# Mutating a minibinder against a HigA antidote protein

The surface this binder covered consisted of a short strand, the proline-containing loop after it, and two helices, one rich in acidic residues and the other more nonpolar. It belonged to an addiction module antidote protein of the HigA family.

Target sequence: MVMFKPPHPGSLIAEYLEDNDISMRSLAKQLGVSAASLSKVSGGKASVSPEMALRLEAGLGISARLWLSMQAACDLHKARENTDVSGVPLHPGLVTSQGSDGTA

Starting minibinder, 80 residues: SNRKRLIAEYDPATGIRQATYIGPDGSRISQAIRPPLSEFLLVVKSVMRPHVSQEDRNRAARIVREAMERGATRVEVEIR

Computed backbone of the complex, before any changes:
């Protein structure tokens, strides 16, 4: 099975800036954030928060849902590398079997 | 020497689009999304960063756009 790695959503900011010849400084000013803050997100050093996603939607016309779904994919990828869930059973209320077979 | 590829897929039943870059070492960078084609094309270029030049990322995105506008549900682009 080939392992898949999601891109950081900040790479979308980088693509947008390049496509439209917009500087990081100009975009940060338009969004009402510091250039340092936006640069960290664009470089993958900070997460896209819901507030930032809304600002990016308003400023770039790229849906907040896209920004947050890409961030969630990144977060899950990292979490799967560091989280062992093999000992977590499905809660008995989500299965139709009753009683004794819940020991697995 | 190893082939680099971009694969773009669209499932019309679900509306899900998926972009996958396969690097020369077999590594894969992939993102599945539901947004419209225009947003998807940015994702196509994003999965190829930083391994692929801007020129080649733009070329691949144009090929994907043109094919999907004509109804293709799977596009594979070889990257130089």
């Amino acid at each position: 099975m080939v392992m898949f790695k999601p891109p950081h959503p900040g790479s979308l900011i980088a693509e947008y800036l390049e496509d439209n010849d917009i500087s990081m400084r100009s975009l940060a000013k338009q969004l009402g954030v510091s250039a340092a803050s936006l640069s960290k997100v664009s470089g993958g050093k900070a997460s896209v928060s819901p507030e930032m996603a809304l600002r990016l939607e308003a400023g770039l016309g790229i849906s907040a849902r896209l920004w947050l779904s890409m961030q969630a994919a990144c977060d899950l990828h990292k979490a799967r590398e560091n989280t062992d869930v093999s000992g977590v059973p499905l809660h008995p209320g989500l299965v139709t079997s009753q009683g004794s077979d819940g020991t697995a | 020497s190893n082939r680099k590829r971009l694969i773009a897929e669209y499932d019309p039943a679900t509306g899900i689009r998926q972009a996958t870059y396969i690097g020369p070492d077999g590594s894969r960078i992939s993102q599945a999304i539901r947004p419209p084609l225009s947003e998807f094309l940015l994702v196509v270029k994003s999965v190829m960063r930083p391994h692929v030049s801007q020129e080649d990322r733009n070329r691949a995105a144009r090929i994907v756009r043109e094919a999907m506008e004509r109804g293709a549900t799977r596009v594979e682009v070889e990257i130089r």

Every structure and outcome here was computed, and none was measured in an experiment.

The binder's third strand paired with the target's backbone at K5, while its helices reached target S11, E15, E18, D19, I62, S63 and L66. Each mutant was compared with the reference, meaning the best design so far.

## P35F/R49N/R57Y

Binder R49 and R57 formed salt bridges with target E15 and E18, while loop residue P35 grazed target L66. The mutant was computed to be strongly unfavorable. No reliable binding pose emerged, plausibly because the acidic helix lost two positive partners.

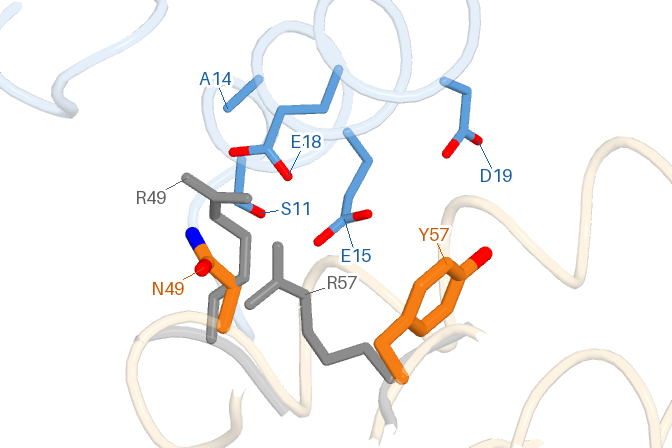
R49N and R57Y overlaid on the earlier pose, with old side chains gray, new ones orange, and target residues including E15 and E18 blue. In every panel, a dashed line is a polar contact in that particular model; a bond that most other predictions lack is treated as absent in the text.

## S46A/R74H

In the binder's first helix, S46 hydrogen-bonded to target S11; binder R74 had no lasting contact. This pair was computed to be highly unfavorable. The complex could not be placed with confidence, leaving it unclear which mutation mattered.

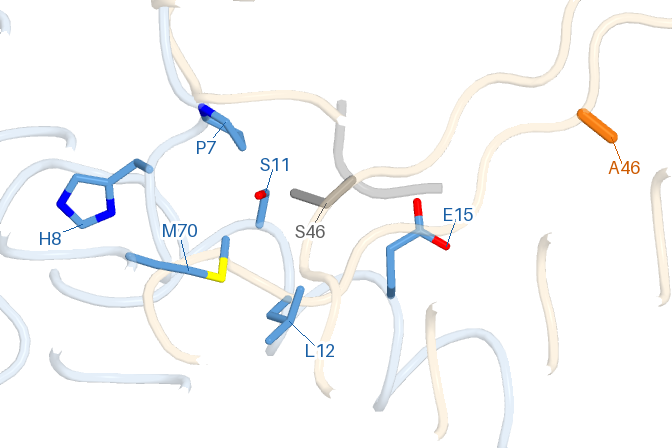
S46A overlaid on the earlier pose near target P7 and S11.

## Q18R/R34N

Q18, on the binder's second strand, brushed target F4, and loop residue R34 had no steady partner. Computed to be favorable, this mutant became the reference. Neither new side chain held a contact, so the cause was uncertain. The strand pairing slid, however, with binder S27 and I29 now bonding to target K5.

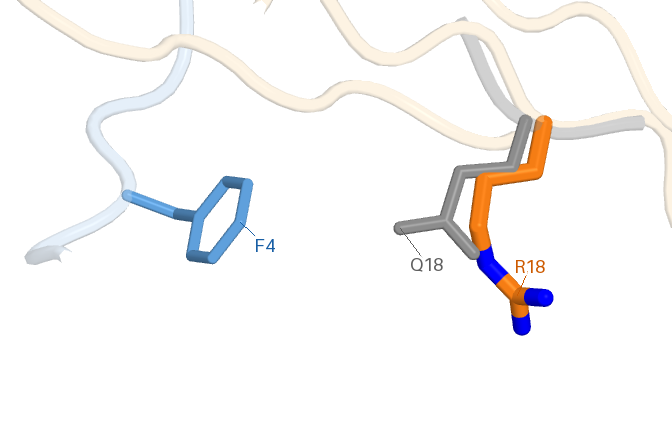
Q18R shown with target F4.

## I29S/L42A

Binder I29 lay against target F4 and paired with K5, while binder L42 covered target E15 and I62. Shrinking both was computed to be very unfavorable. The serine still bonded to target K5 and the alanine reached target Y16, but binder S27 lost its pairing. Reduced nonpolar burial probably contributed.

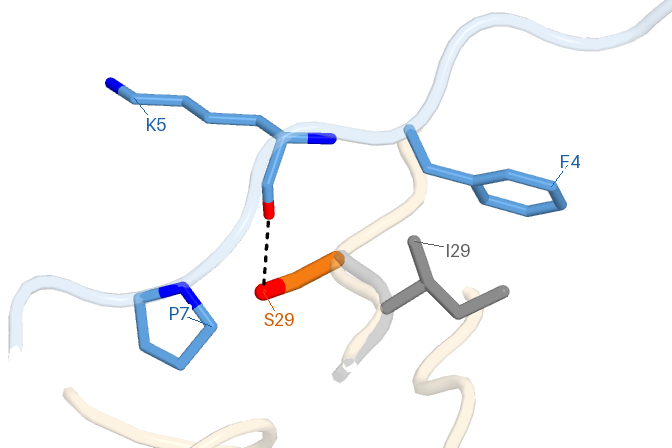
I29S beside target F4, K5 and P7.

## S30G/N58D

Binder S30 rested on target P7, and N58, in the second helix, just reached target D19. The result was computed to be unfavorable. Glycine scarcely touched the proline, and aspartate sat near target E15 and D19, suggesting both a looser strand and charge repulsion.

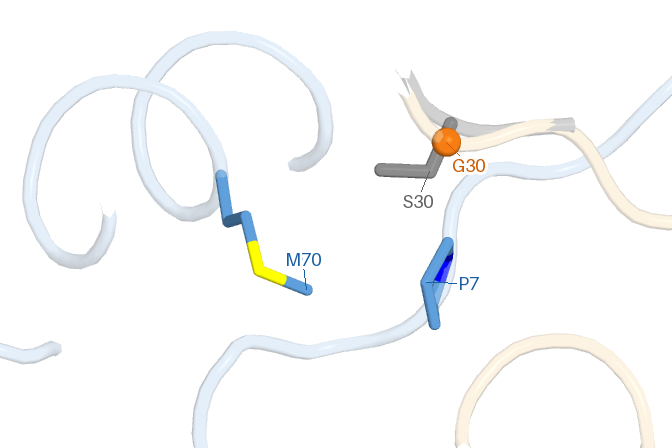
S30G near target P7 and M70.

## R28D/E39V/R57N

Binder R28 touched target K5, and binder R57 bridged to target E15 and E18. In the first helix, E39 lay against target I62 and L66 and hydrogen-bonded to S63. Replacing all three was computed to be strongly unfavorable. No dependable pose remained, perhaps because polar anchors on both target helices had gone.

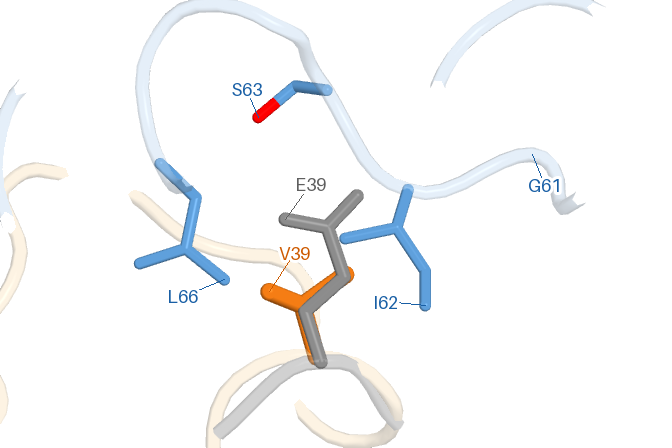
E39V overlaid on the earlier pose near target I62, S63 and L66.

## R28A/R49P/Q54S

Binder R28 contacted target K5, binder R49 bridged to target E15 and E18, and binder Q54 leaned on that same E18. This combination was computed to be markedly unfavorable, and its placement was uncertain. Proline removed a positive charge and may also have distorted the loop.

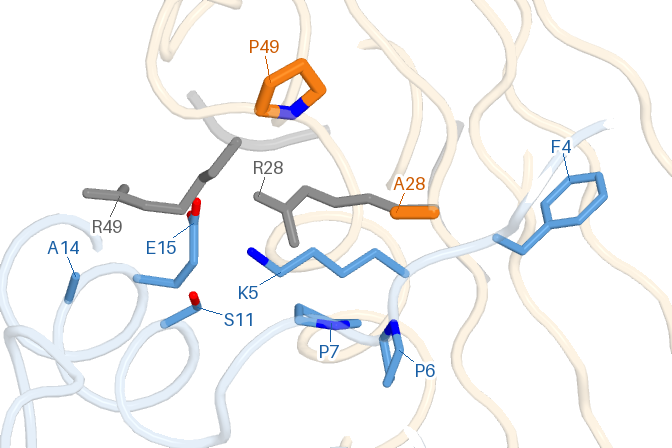
R49P and R28A with target residues including K5 and E15.

## I29G/S46Q/R57K

Binder I29 met target F4 and K5, binder S46 touched target S11, and binder R57 paired with target E15 and E18. The mutant was computed to be highly unfavorable. Lysine kept both salt bridges and glutamine added contacts with target P7, H8 and L12, yet strand pairing weakened and binder V47 left P7. The larger residue at 46 may have crowded its neighbors.

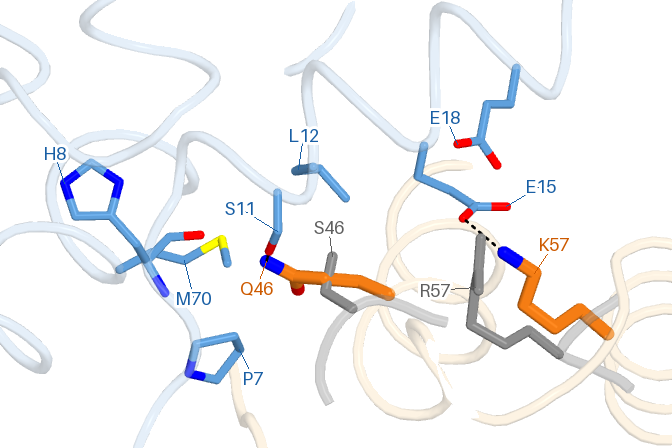
S46Q and R57K near target P7, S11, E15 and E18.

## E39R/K45S

Binder E39 bonded to target S63, and K45, on the same binder helix, bridged to target E15 and D19. These mutations were computed to be very unfavorable, with no trustworthy pose. Arginine probably could not replace glutamate as a hydrogen-bond acceptor, and serine offered no charge.

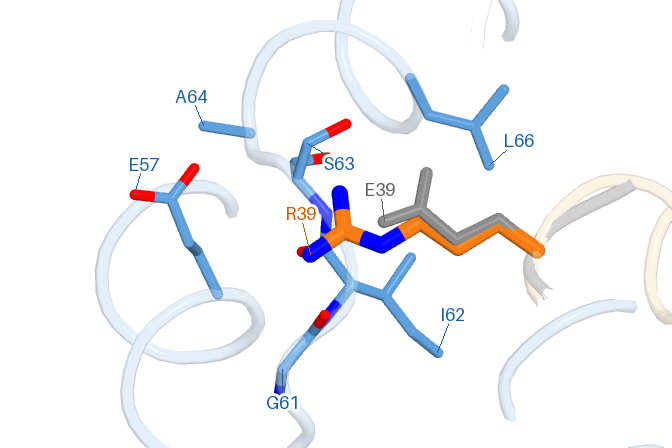
E39R overlaid on the earlier pose near target I62, S63 and L66.

## I29T/S46V

Binder I29 sat against target F4 and K5, and binder S46 against target S11. Together the changes were computed to be strongly unfavorable. With no reliable pose to inspect, crowding by the branched valine was only a possibility.

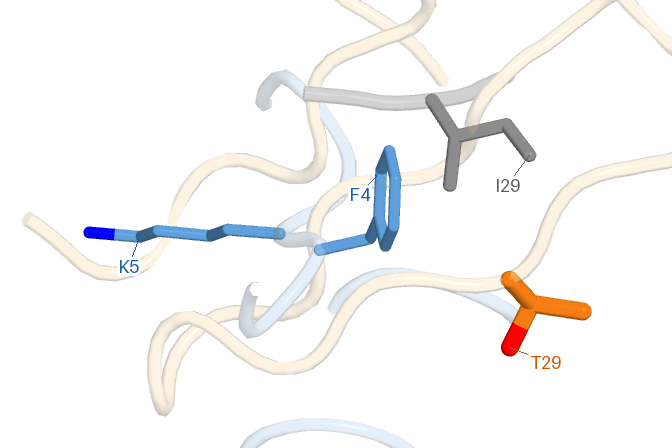
I29T overlaid on the earlier pose beside target F4 and K5.

## I33D/L42F

Binder I33, on the third strand, skimmed target R65, while binder L42 contacted target E15 and I62. The pair was computed to be roughly neutral and was not kept. Aspartate gained a salt bridge to target R65 and a hydrogen bond to S69, and phenylalanine added target Y16. The cost of partly burying a charge may have offset these gains.

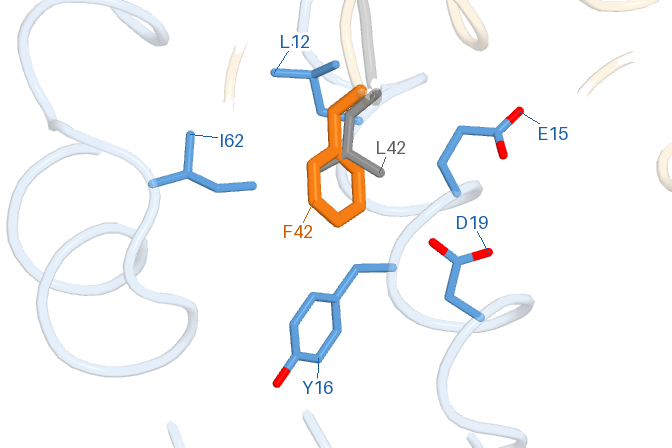
L42F among target E15, Y16 and I62.

## Q31F/Q54R

In the reference, strand residue Q31 had no stable contact, and binder Q54 touched target E18. This mutant was computed to be favorable and was carried forward. Phenylalanine settled among target P7, L66, S69, M70 and A73, arginine bonded to the backbone of target E18, and binder R28 resumed pairing with target K5. Filling the largely nonpolar patch likely helped, though neither mutation was tested alone.

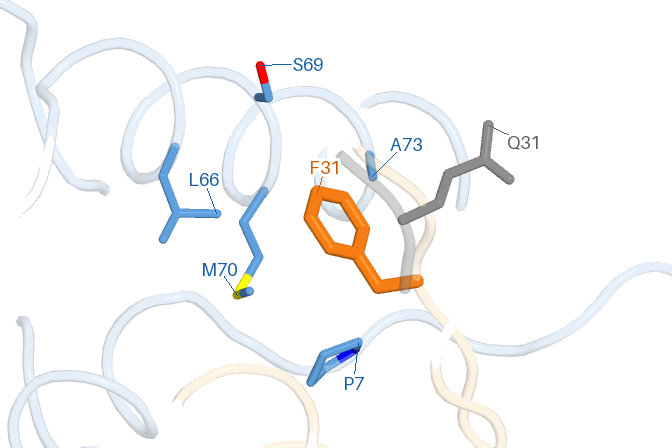
Q31F among target P7, L66, S69, M70 and A73.

## I29T/P35V/S46A

Binder I29 now lay on target P7, binder P35 had no steady contact, and binder S46 bonded to target S11. The trio was computed to be favorable and became the reference. Threonine stayed on target P7, valine grazed target S63, R65 and L66, and alanine fitted against target P7 and S11, perhaps suiting a tight space. Both I29T and S46A had appeared in unfavorable mutants, so their companions or the background evidently mattered.

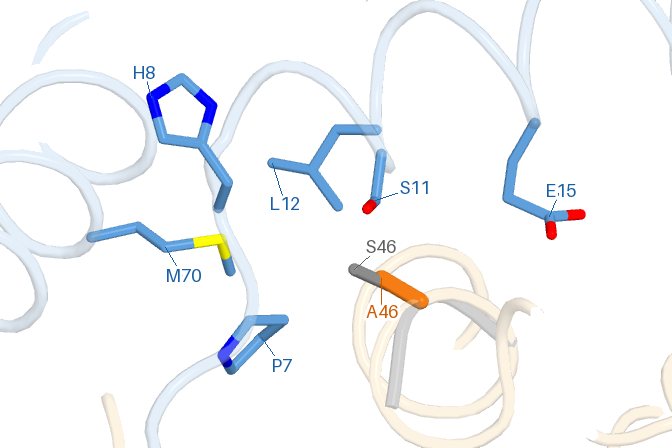
S46A beside target P7, S11 and L12.

## A46T/V47A

Binder A46 and V47 both touched target P7, with A46 also reaching target S11. Changing these neighbors was computed to be very unfavorable. Those contacts survived and threonine added target L12, but binder S30 lost its backbone bond to target K5. Redistributing bulk along the helix may have pried the strand loose.

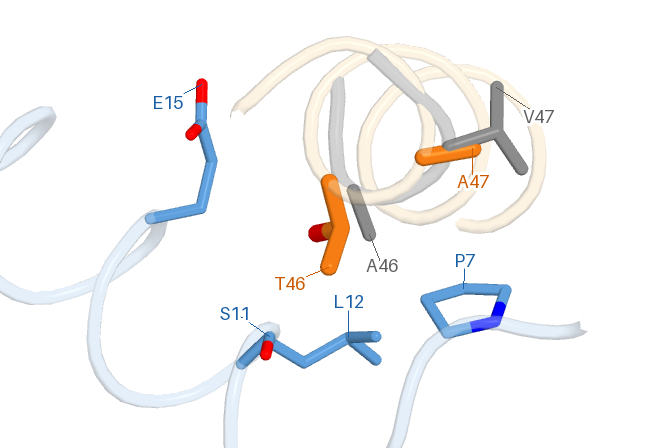
A46T and V47A near target P7, S11 and L12.

## T29G/R54K

Binder T29 contacted target P7, while binder R54 bonded to the backbone of target E18 and bridged to D21. The computed effect was essentially neutral, and the reference stood. Glycine brushed target F4 and K5, and lysine merely rested on target E18, suggesting that neither original side chain was essential.

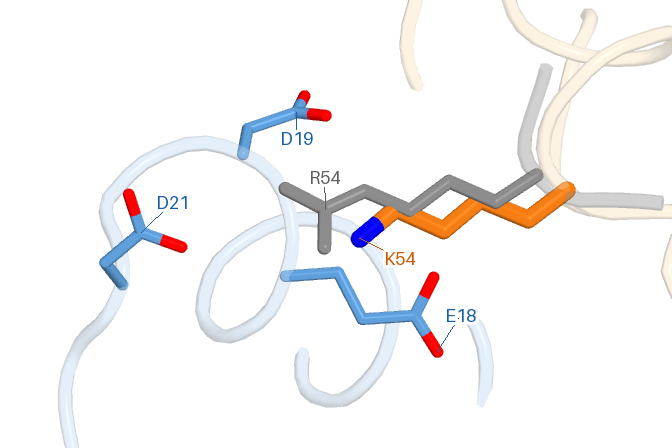
R54K near target E18, D19 and D21.

## F31I/N34D

Binder F31 covered target P7, S69, M70 and A73, and binder N34 made a backbone hydrogen bond to target R65. This pair was computed to be unfavorable. Aspartate gained a salt bridge to that arginine, but isoleucine lost target S69 and probably filled the patch less well than the ring.

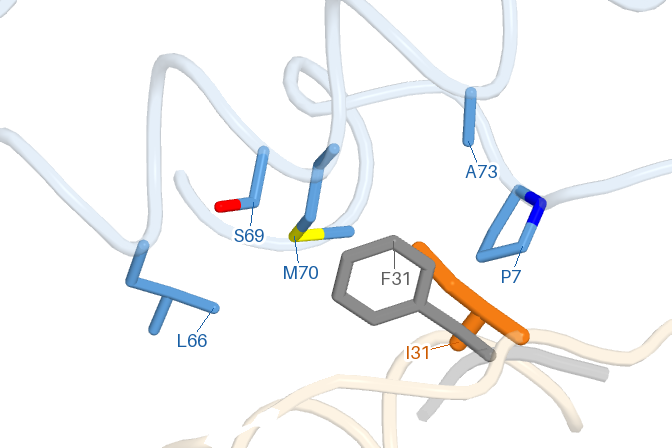
F31I among target P7, S69, M70 and A73.

## E39V/A46L

Binder E39 bonded to target S63 and touched I62, while binder A46 met target P7 and S11. The mutant was computed to be strongly unfavorable. Valine lost the hydrogen bonds, leucine reached target L12, and the binder shifted, unpairing its S30 from target K5. Lost anchoring and crowding were both plausible causes.

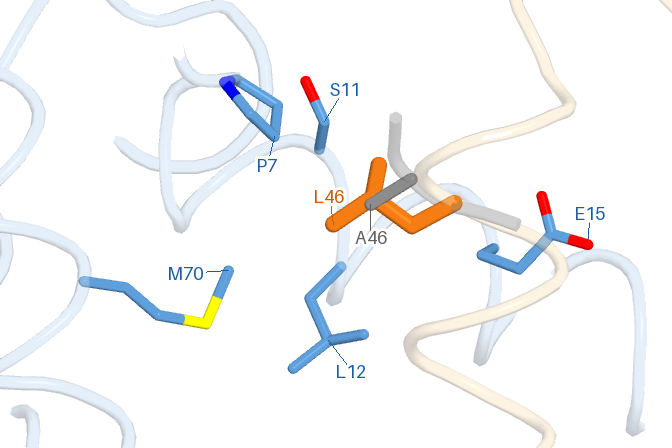
A46L beside target P7, S11 and L12.

## Q18R/I29T/Q31F/R34N/P35V/S46A/Q54R

The best design carried these seven mutations and was computed to be far more favorable than the start, with a confidently predicted interface.

Final sequence: SNRKRLIAEYDPATGIRRATYIGPDGSRTSFAINVPLSEFLLVVKAVMRPHVSREDRNRAARIVREAMERGATRVEVEIR

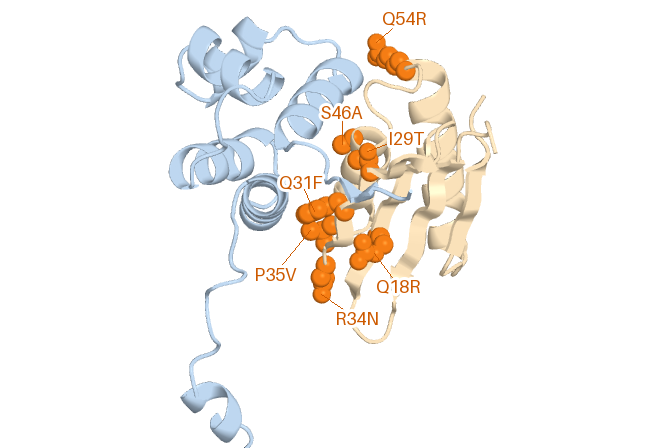
The final complex, with the target pale blue, the binder pale orange, and side chains changed from the start as orange spheres.

What did this target want? The predictions favored a binder strand paired with target K5 through the backbones of positions 28 and 30, with an aromatic ring at 31 over target P7 and M70. Nonpolar binder residues at 42, 43 and 47 covered target I62, L66 and P7. Glutamate at 39 accepted hydrogen bonds from target S63, and positive residues at 45, 49, 54 and 57 faced target E15, E18, D19 and D21. Binder position 46 did best when small, whereas 29 could tolerate even glycine.

The predictions argued against anything larger than alanine or serine at binder position 46, replacing E39, and removing positive charge or adding negative charge opposite the acidic helix. Because mutations always came in groups, each of these preferences remained an inference.